Scientist: The starting design is a 90-residue minibinder: MSLLLFAIRRALRELKAILDDPNLTRAERREFKRLKKRAIAIHLAYVLVARAARRGPTRATDRAFERLAEEIREVRREYREARRRFEARQ

Its target is UPF0122 protein DEO95_12115 from Eubacteriales: MSKNFQVSELLDYYGALLTDKQRETVEFYYNDDLSLGEIAENTGISRQGVRDSIKRSEAVLFEAEEKLGLLQKSKELQERLDTIRKYIDVIDNLNIRRYRSNDINESIKIILAELEKLKEM

Here is the predicted structure of the unmutated complex.
């Protein structure tokens, strides 16, 4: 069974859709990086039971993302913000080296502050 | 969800995320891995104590939860210090 590195992120959005037992098992596997055998030893269920629980939990998480797309929308927002930040940096460098306008500098400071607030959302 | 479980989960999620950062030095990676190993042990102990407490809380299970709360608080403090040093190097 190959690990899907998105599952930790999906838990941030959709972990409430899992039962407590399902979430515990998925967190052990994806966040704690325990093997199926280590999880079985510590939870008292069979290795096959652990595998089945993880597969069912993955199905729930991926179905929720397919229907709601919250993780994908967040990633798209971050990509847009990174692009905006890149071009603000270009403008900042041009102003520093060429125009040295205080009005431009103040506007850049405001834009960067707003970008930081959005990236923290 | 208890405040203790919330703290454990947050520490493990944060440690997983920082360990995926390609910019960590070997020394930084070793430090965060050590913290993660401690957090995993706390998480496993929490699950065992919680299972025992479902049969009825005792002074022993209450004291075990208190000890785990102290342990995770220390891991989180050390994590924040290590993260600050990493971020300052960026």
């Amino acid at each position: 069974m190959s690990k899907n590195f998105q599952v930790s992120e999906l838990l941030d959005y959709y972990g409430a859709l899992l039962t407590d037992k399902q979430r515990e098992t998925v967190e052990f596997y994806y966040n704690d990086d325990l093997s199926l055998g280590e999880i079985a030893e510590n939870t008292g269920i069979s290795r096959q039971g652990v595998r089945d629980s993880i597969k069912r939990s993955e199905a729930v998480l991926f179905e929720a993302e397919e229907k709601l797309g919250l993780l994908q929308k967040s990633k798209e927002l971050q990509e847009r913000l990174d692009t905006i930040r890149k071009y603000i940096d270009v403008i900042d460098n041009l102003n520093i080296r060429r125009y040295r306008s205080n009005d431009i500098n103040e506007s850049i400071k405001i834009i960067l502050a707003e970008l930081e607030k959005l990236k923290e959302m | 969800m208890s405040l203790l479980l919330f703290a454990i989960r947050r520490a493990l999620r944060e440690l997983k995320a920082i360990l995926d950062d390609p910019n960590l030095t070997r020394a930084e990676r070793r430090e965060f891995k050590r913290l993660k190993k401690r957090a995993i042990a706390i998480h496993l102990a929490y699950v065992l104590v919680a299972r025992a407490a479902r049969r009825g809380p005792t002074r022993a299970t209450d004291r075990a939860f208190e000890r785990l709360a102290e342990e995770i608080r220390e891991v989180r403090r050390e994590y924040r210090e290590a993260r600050r040093r990493f971020e300052a190097r960026q």

How do they sit together?

Colleague: Two binder helices lie against an acidic surface. On the first, Arg9, Arg13 and Lys16 form salt bridges with the target's Glu27, Asp12 and Asp33, respectively. On the second, Ile40, His43, Leu44 and Val47 cover the area around the target's Phe28 and Asp32. All structures and binding effects here come from computation, not experiment.

Scientist: What happens with lysine in place of Arg9, tyrosine in place of Ile40 and methionine in place of Leu44?

Colleague: That candidate is predicted to bind far worse and has no reliable pose. Arg9 normally pairs with the target's Glu27, Ile40 rests on its Asp32, and Leu44 touches its Phe28 and Asn42. Tyrosine may be too bulky, but the swaps' effects can't be separated.

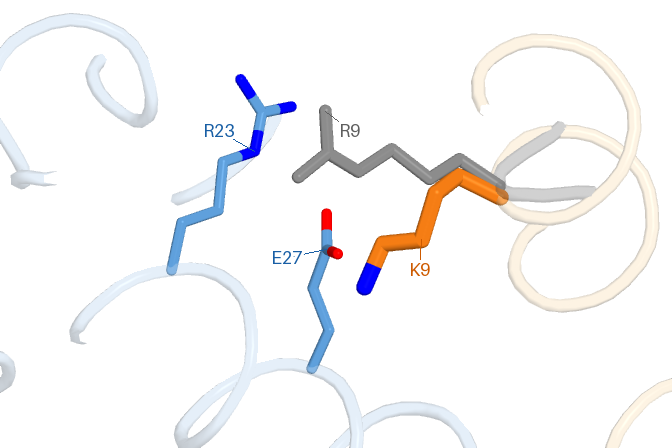
Lysine in place of Arg9, overlaid on the earlier pose near target Arg23 and Glu27, with the old side chain gray, the new one orange and target residues blue. Throughout, dashed lines are the polar contacts of just the one model drawn; a bond that most other predictions lack is treated as absent in the text.

Scientist: And histidine in place of Arg9, tyrosine in place of Ile40 and glutamine in place of Arg51?

Colleague: The set is computed to be strongly unfavorable, and the binder's placement becomes uncertain. It removes the arginines that pair with the target's Glu27 and hydrogen-bond to its Asn42 backbone. Tyr40 recurs, but so does the loss of Arg9, so neither can be singled out.

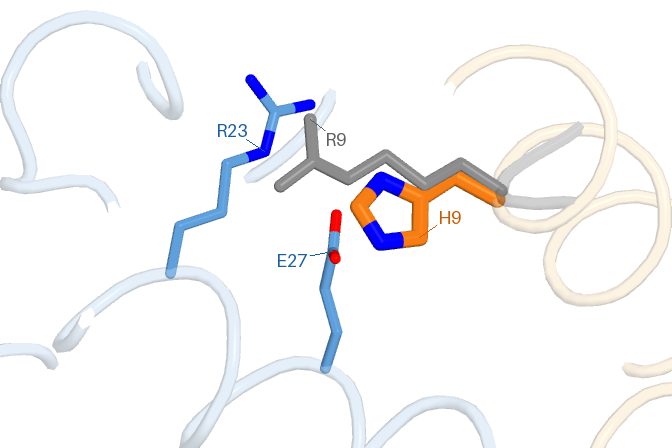
Histidine in place of Arg9, overlaid on the earlier pose near target Arg23 and Glu27.

Scientist: What about valine in place of Ile40 alone?

Colleague: It is predicted to bind better and becomes the baseline. Valine, one carbon smaller, still rests against the target's Asp32. The binder's Arg13 gains a hydrogen bond to the target's Ser8 backbone, while its Lys16 loses bonds to target Tyr30 and Asp33. A smaller side chain may let the helices settle more comfortably, though the contacts don't establish that.

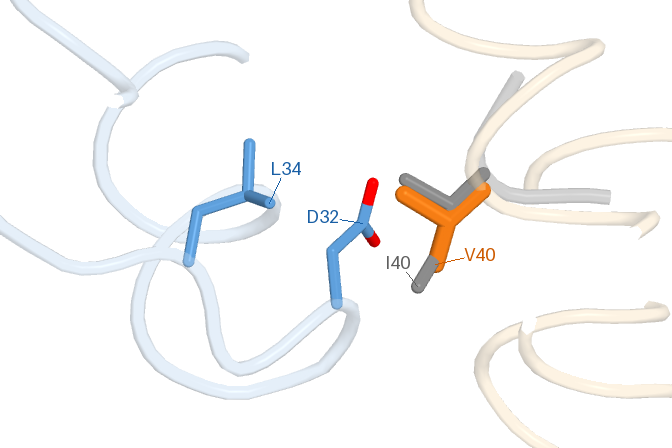
Valine in place of Ile40, with target Asp32 and Leu34.

Scientist: Does methionine in place of Ala17 matter?

Colleague: Predicted binding is about the same, so the baseline stays. Neither side chain on this part of the first helix keeps contact with the target. Neighboring Lys16 picks up the target's Asn4 and Ser8, to no evident benefit.

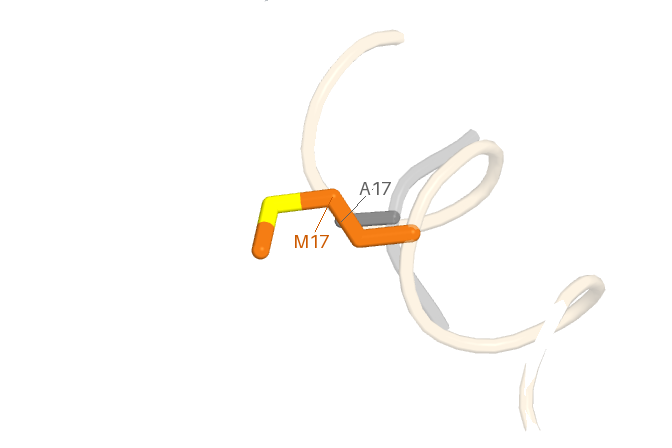
Methionine in place of Ala17, with no target residue close enough to draw.

Scientist: How does glutamate in place of Arg13 fare?

Colleague: It is predicted to destabilize the complex severely. Arginine forms a salt bridge with the target's Asp12 and hydrogen-bonds to its Ser8 backbone. Glutamate loses both and puts a negative charge beside Asp12, probably turning attraction into repulsion.

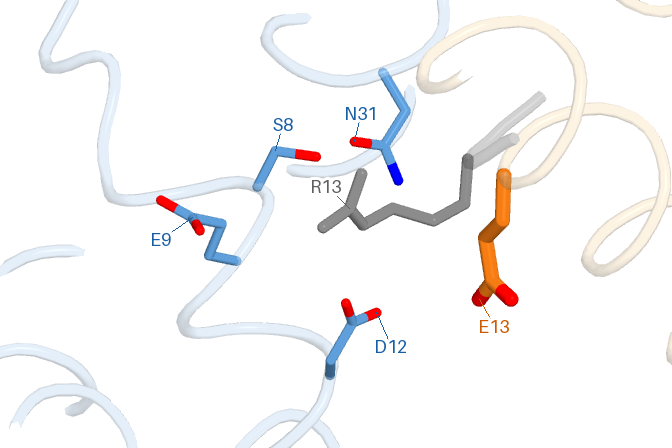
Glutamate in place of Arg13, with target Ser8, Glu9, Asp12 and Asn31.

Scientist: On the second helix, what about phenylalanine in place of Arg51?

Colleague: Much worse binding is predicted, with no dependable pose. Arginine donates a hydrogen bond to the backbone of the target's Asn42. A phenyl ring can't do that, and it also lacks the charge that presumably suits this acidic surface.

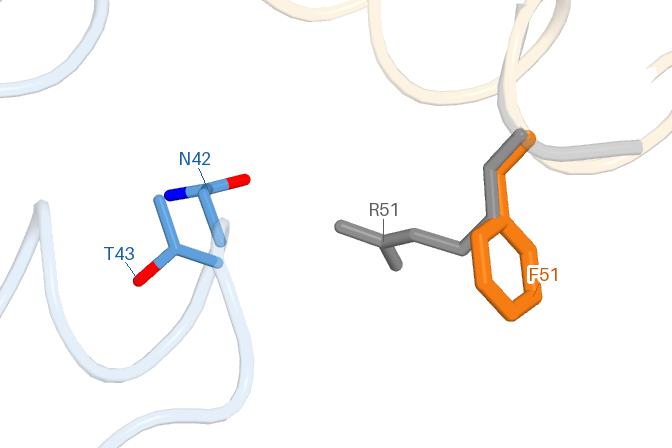
Phenylalanine in place of Arg51, overlaid on the earlier pose near target Asn42 and Thr43.

Scientist: And valine in place of His43?

Colleague: That swap is computed to be highly unfavorable, leaving the docking unresolved. Histidine lies against the target's Phe28 while hydrogen-bonding to its Asp32. Valine is shorter and nonpolar, so it likely can't serve both an aromatic and an acidic neighbor.

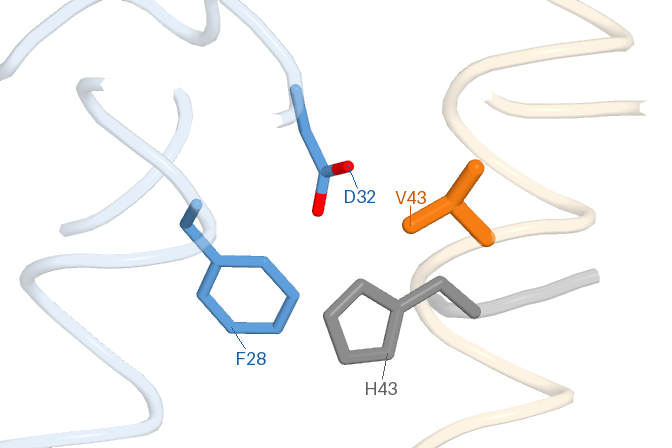
Valine in place of His43, with target Phe28 and Asp32.

Scientist: What does asparagine in place of Arg13 do?

Colleague: The candidate is predicted to bind worse. Asparagine hydrogen-bonds to the target's Asp12 and Asn31, but gives up the salt bridge and the contact with its Ser8. Neutral hydrogen bonds seem only a partial substitute for a long, charged side chain.

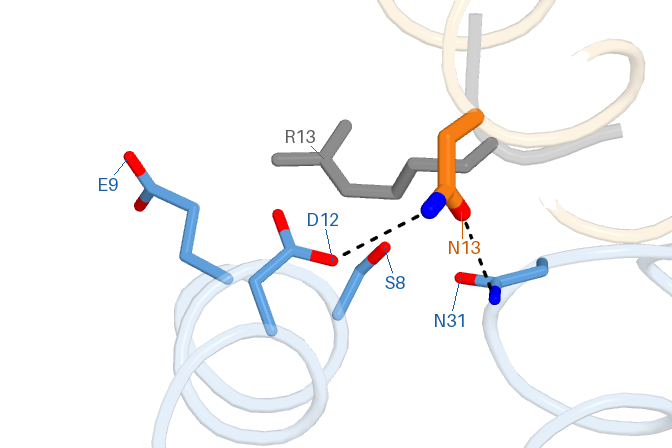
Asparagine in place of Arg13, with target Ser8, Glu9, Asp12 and Asn31.

Scientist: Suppose we combine tyrosine in place of Arg13, asparagine in place of Leu44 and serine in place of Val47.

Colleague: Together they are predicted to destabilize the complex greatly, and no convincing pose emerges. The charge facing the target's Asp12 disappears, and both nonpolar side chains named, which lie against its Phe28, turn polar. Either change could contribute.

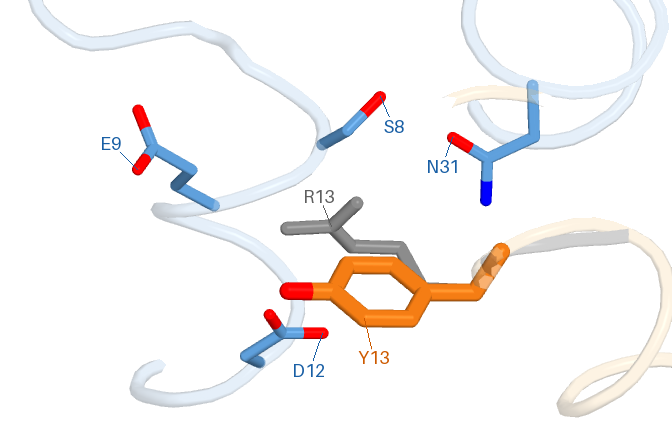
Tyrosine in place of Arg13, overlaid on the earlier pose near target Ser8, Glu9, Asp12 and Asn31.

Scientist: How about histidine in place of Arg13?

Colleague: It is computed to be unfavorable. Histidine hydrogen-bonds to the target's Ser8 and Asp12, retaining arginine's partners, but forms no salt bridge. Since histidine is mostly neutral, this again suggests that charge matters here.

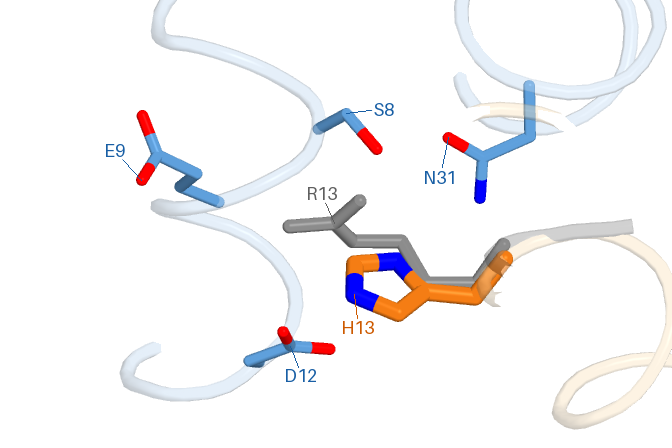
Histidine in place of Arg13, with target Ser8, Glu9, Asp12 and Asn31.

Scientist: What comes of glutamate in place of the binder's Asp20, with methionine in place of both Leu44 and Val47?

Colleague: The computed effect is roughly neutral, so the baseline still has only the Val40 swap. Glu20 just grazes the target's Phe5. Met44 keeps target Phe28 and trades Asn42 for Asp32 and Leu34, while Met47 adds Glu27 to valine's partners, Glu24 and Phe28. The pose shifts, bringing binder Phe6 onto target Asp12 and binder Arg9 onto target Leu11, but pulling binder Leu12 off Asp32. Gains and losses may cancel.

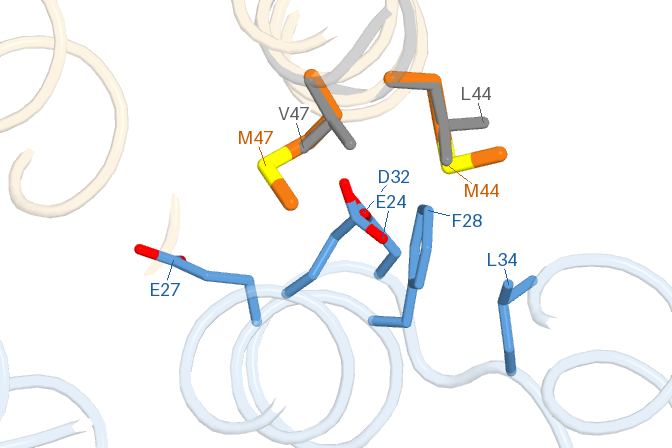
Methionine in place of Leu44 and Val47, with the old binder overlaid on the new pose near target Glu24, Glu27, Phe28, Asp32 and Leu34.

Scientist: And arginine in place of the binder's Leu12?

Colleague: It is predicted to bind far worse, without a trustworthy pose. Leucine sits against the target's Asp32, so a positive charge might look attractive. Perhaps the space suits a compact nonpolar group and can't accommodate a long, charged one.

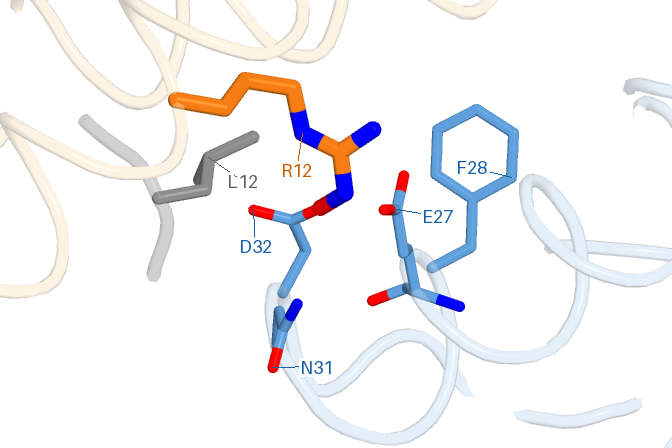
Arginine in place of Leu12, with target Glu27, Phe28, Asn31 and Asp32.

Scientist: What about lysine in place of Arg13, tryptophan in place of Val40 and methionine in place of Leu44?

Colleague: The combination is computed to be very unfavorable, and its pose is unclear. Lysine keeps the charge that faces the target's Asp12 but offers fewer hydrogen-bonding options. Tryptophan may crowd the target's Asp32, as tyrosine may have, though neither ring appears as a lone swap.

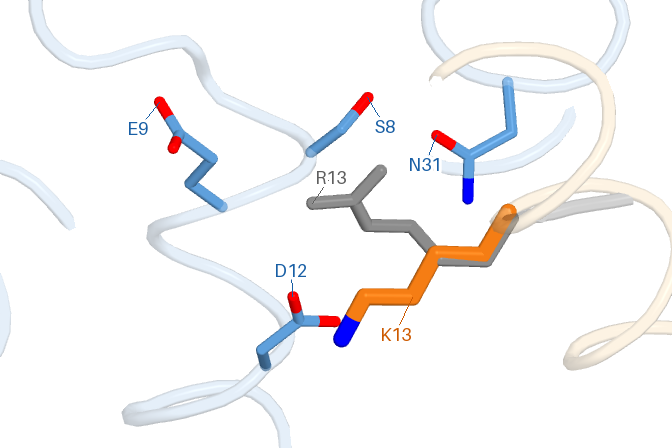
Lysine in place of Arg13, overlaid on the earlier pose near target Ser8, Glu9, Asp12 and Asn31.

Scientist: How does arginine in place of Lys36 compare?

Colleague: This second-helix swap is predicted to destabilize the complex. Arginine keeps the hydrogen bond to the target's Asn31 backbone but loses lysine's packing against Asp32 and salt bridge with Asp33. The charge is unchanged, so the broader tip probably fits this loop less well.

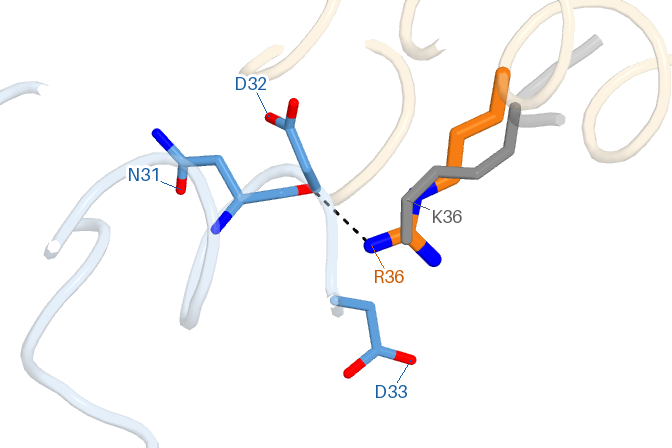
Arginine in place of Lys36, with target Asn31, Asp32 and Asp33.

Scientist: Take methionine in place of Ile8, glutamine in place of Leu44 and phenylalanine in place of Tyr46.

Colleague: That candidate is predicted to bind better, and all three swaps join Val40 in the baseline. Binder positions 8 and 46 have no steady target contact before or after. Gln44 leaves the target's Phe28 and Asn42 for Asp32, where a polar amide may be more suitable than leucine. The pose shifts, with binder Phe6 reaching target Asp12 and binder Arg9 moving from beside the like-charged target Arg23 to bond with the Leu11 backbone. Those changes also accompany the Met44 and Met47 candidate, so they don't explain the gain alone, and no single swap can take credit.

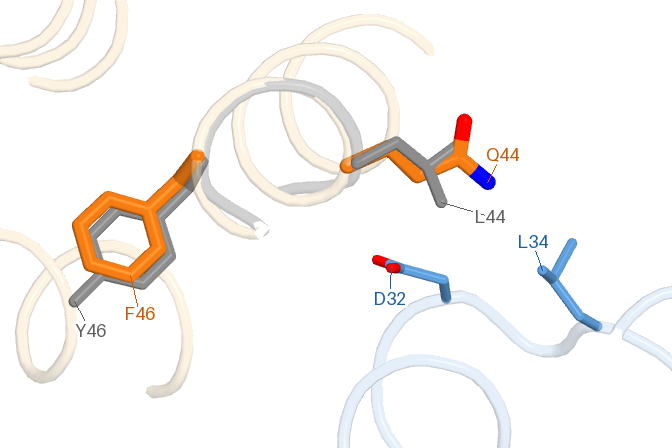
Glutamine in place of Leu44 and phenylalanine in place of Tyr46, with the old binder overlaid on the new pose near target Asp32 and Leu34.

Scientist: And isoleucine in place of Phe6?

Colleague: It is predicted to stabilize the complex and is carried forward. Isoleucine touches the target's Asp12 as phenylalanine does, while the binder's Leu5 and Val47 gain contact with the target's Glu27. Removing the ring may allow a closer fit.

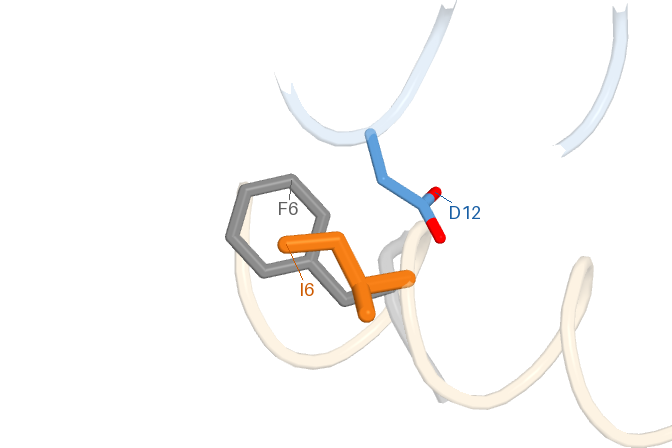
Isoleucine in place of Phe6, with target Asp12.

Scientist: Which design is best overall?

Colleague: The one carrying Ile6, Met8, Val40, Gln44 and Phe46. It has a confidently modelled interface and is predicted to bind far better than the start: MSLLLIAMRRALRELKAILDDPNLTRAERREFKRLKKRAVAIHQAFVLVARAARRGPTRATDRAFERLAEEIREVRREYREARRRFEARQ

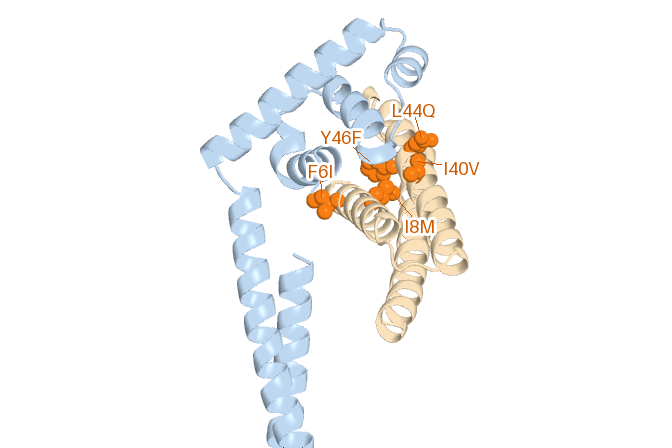
The whole final complex, with the target pale blue, the binder pale orange and side chains that differ from the start as orange spheres.

Scientist: So what does this target want from a binder?

Colleague: The predictions favor well-placed positive charges around a compact center. In the final model, binder Arg9 pairs with target Asp12 and Glu27, Arg13 with Asp12, Lys16 with Asp33, and Arg51 and Arg54 with Glu24. Binder His43 hydrogen-bonds to the target's Glu27 and Asp32. Modest nonpolar side chains suit binder positions 6, 12 and 40, Val47 covers the target's Phe28, and glutamine fits at 44, at least alongside its companion swaps.

The predictions argue against replacing the binder's Arg13, especially with an acid, against nonpolar replacements for His43 or Arg51, and against arginine at 12 or 36. Large rings at 40 are suspect too, though that evidence comes only from combined swaps.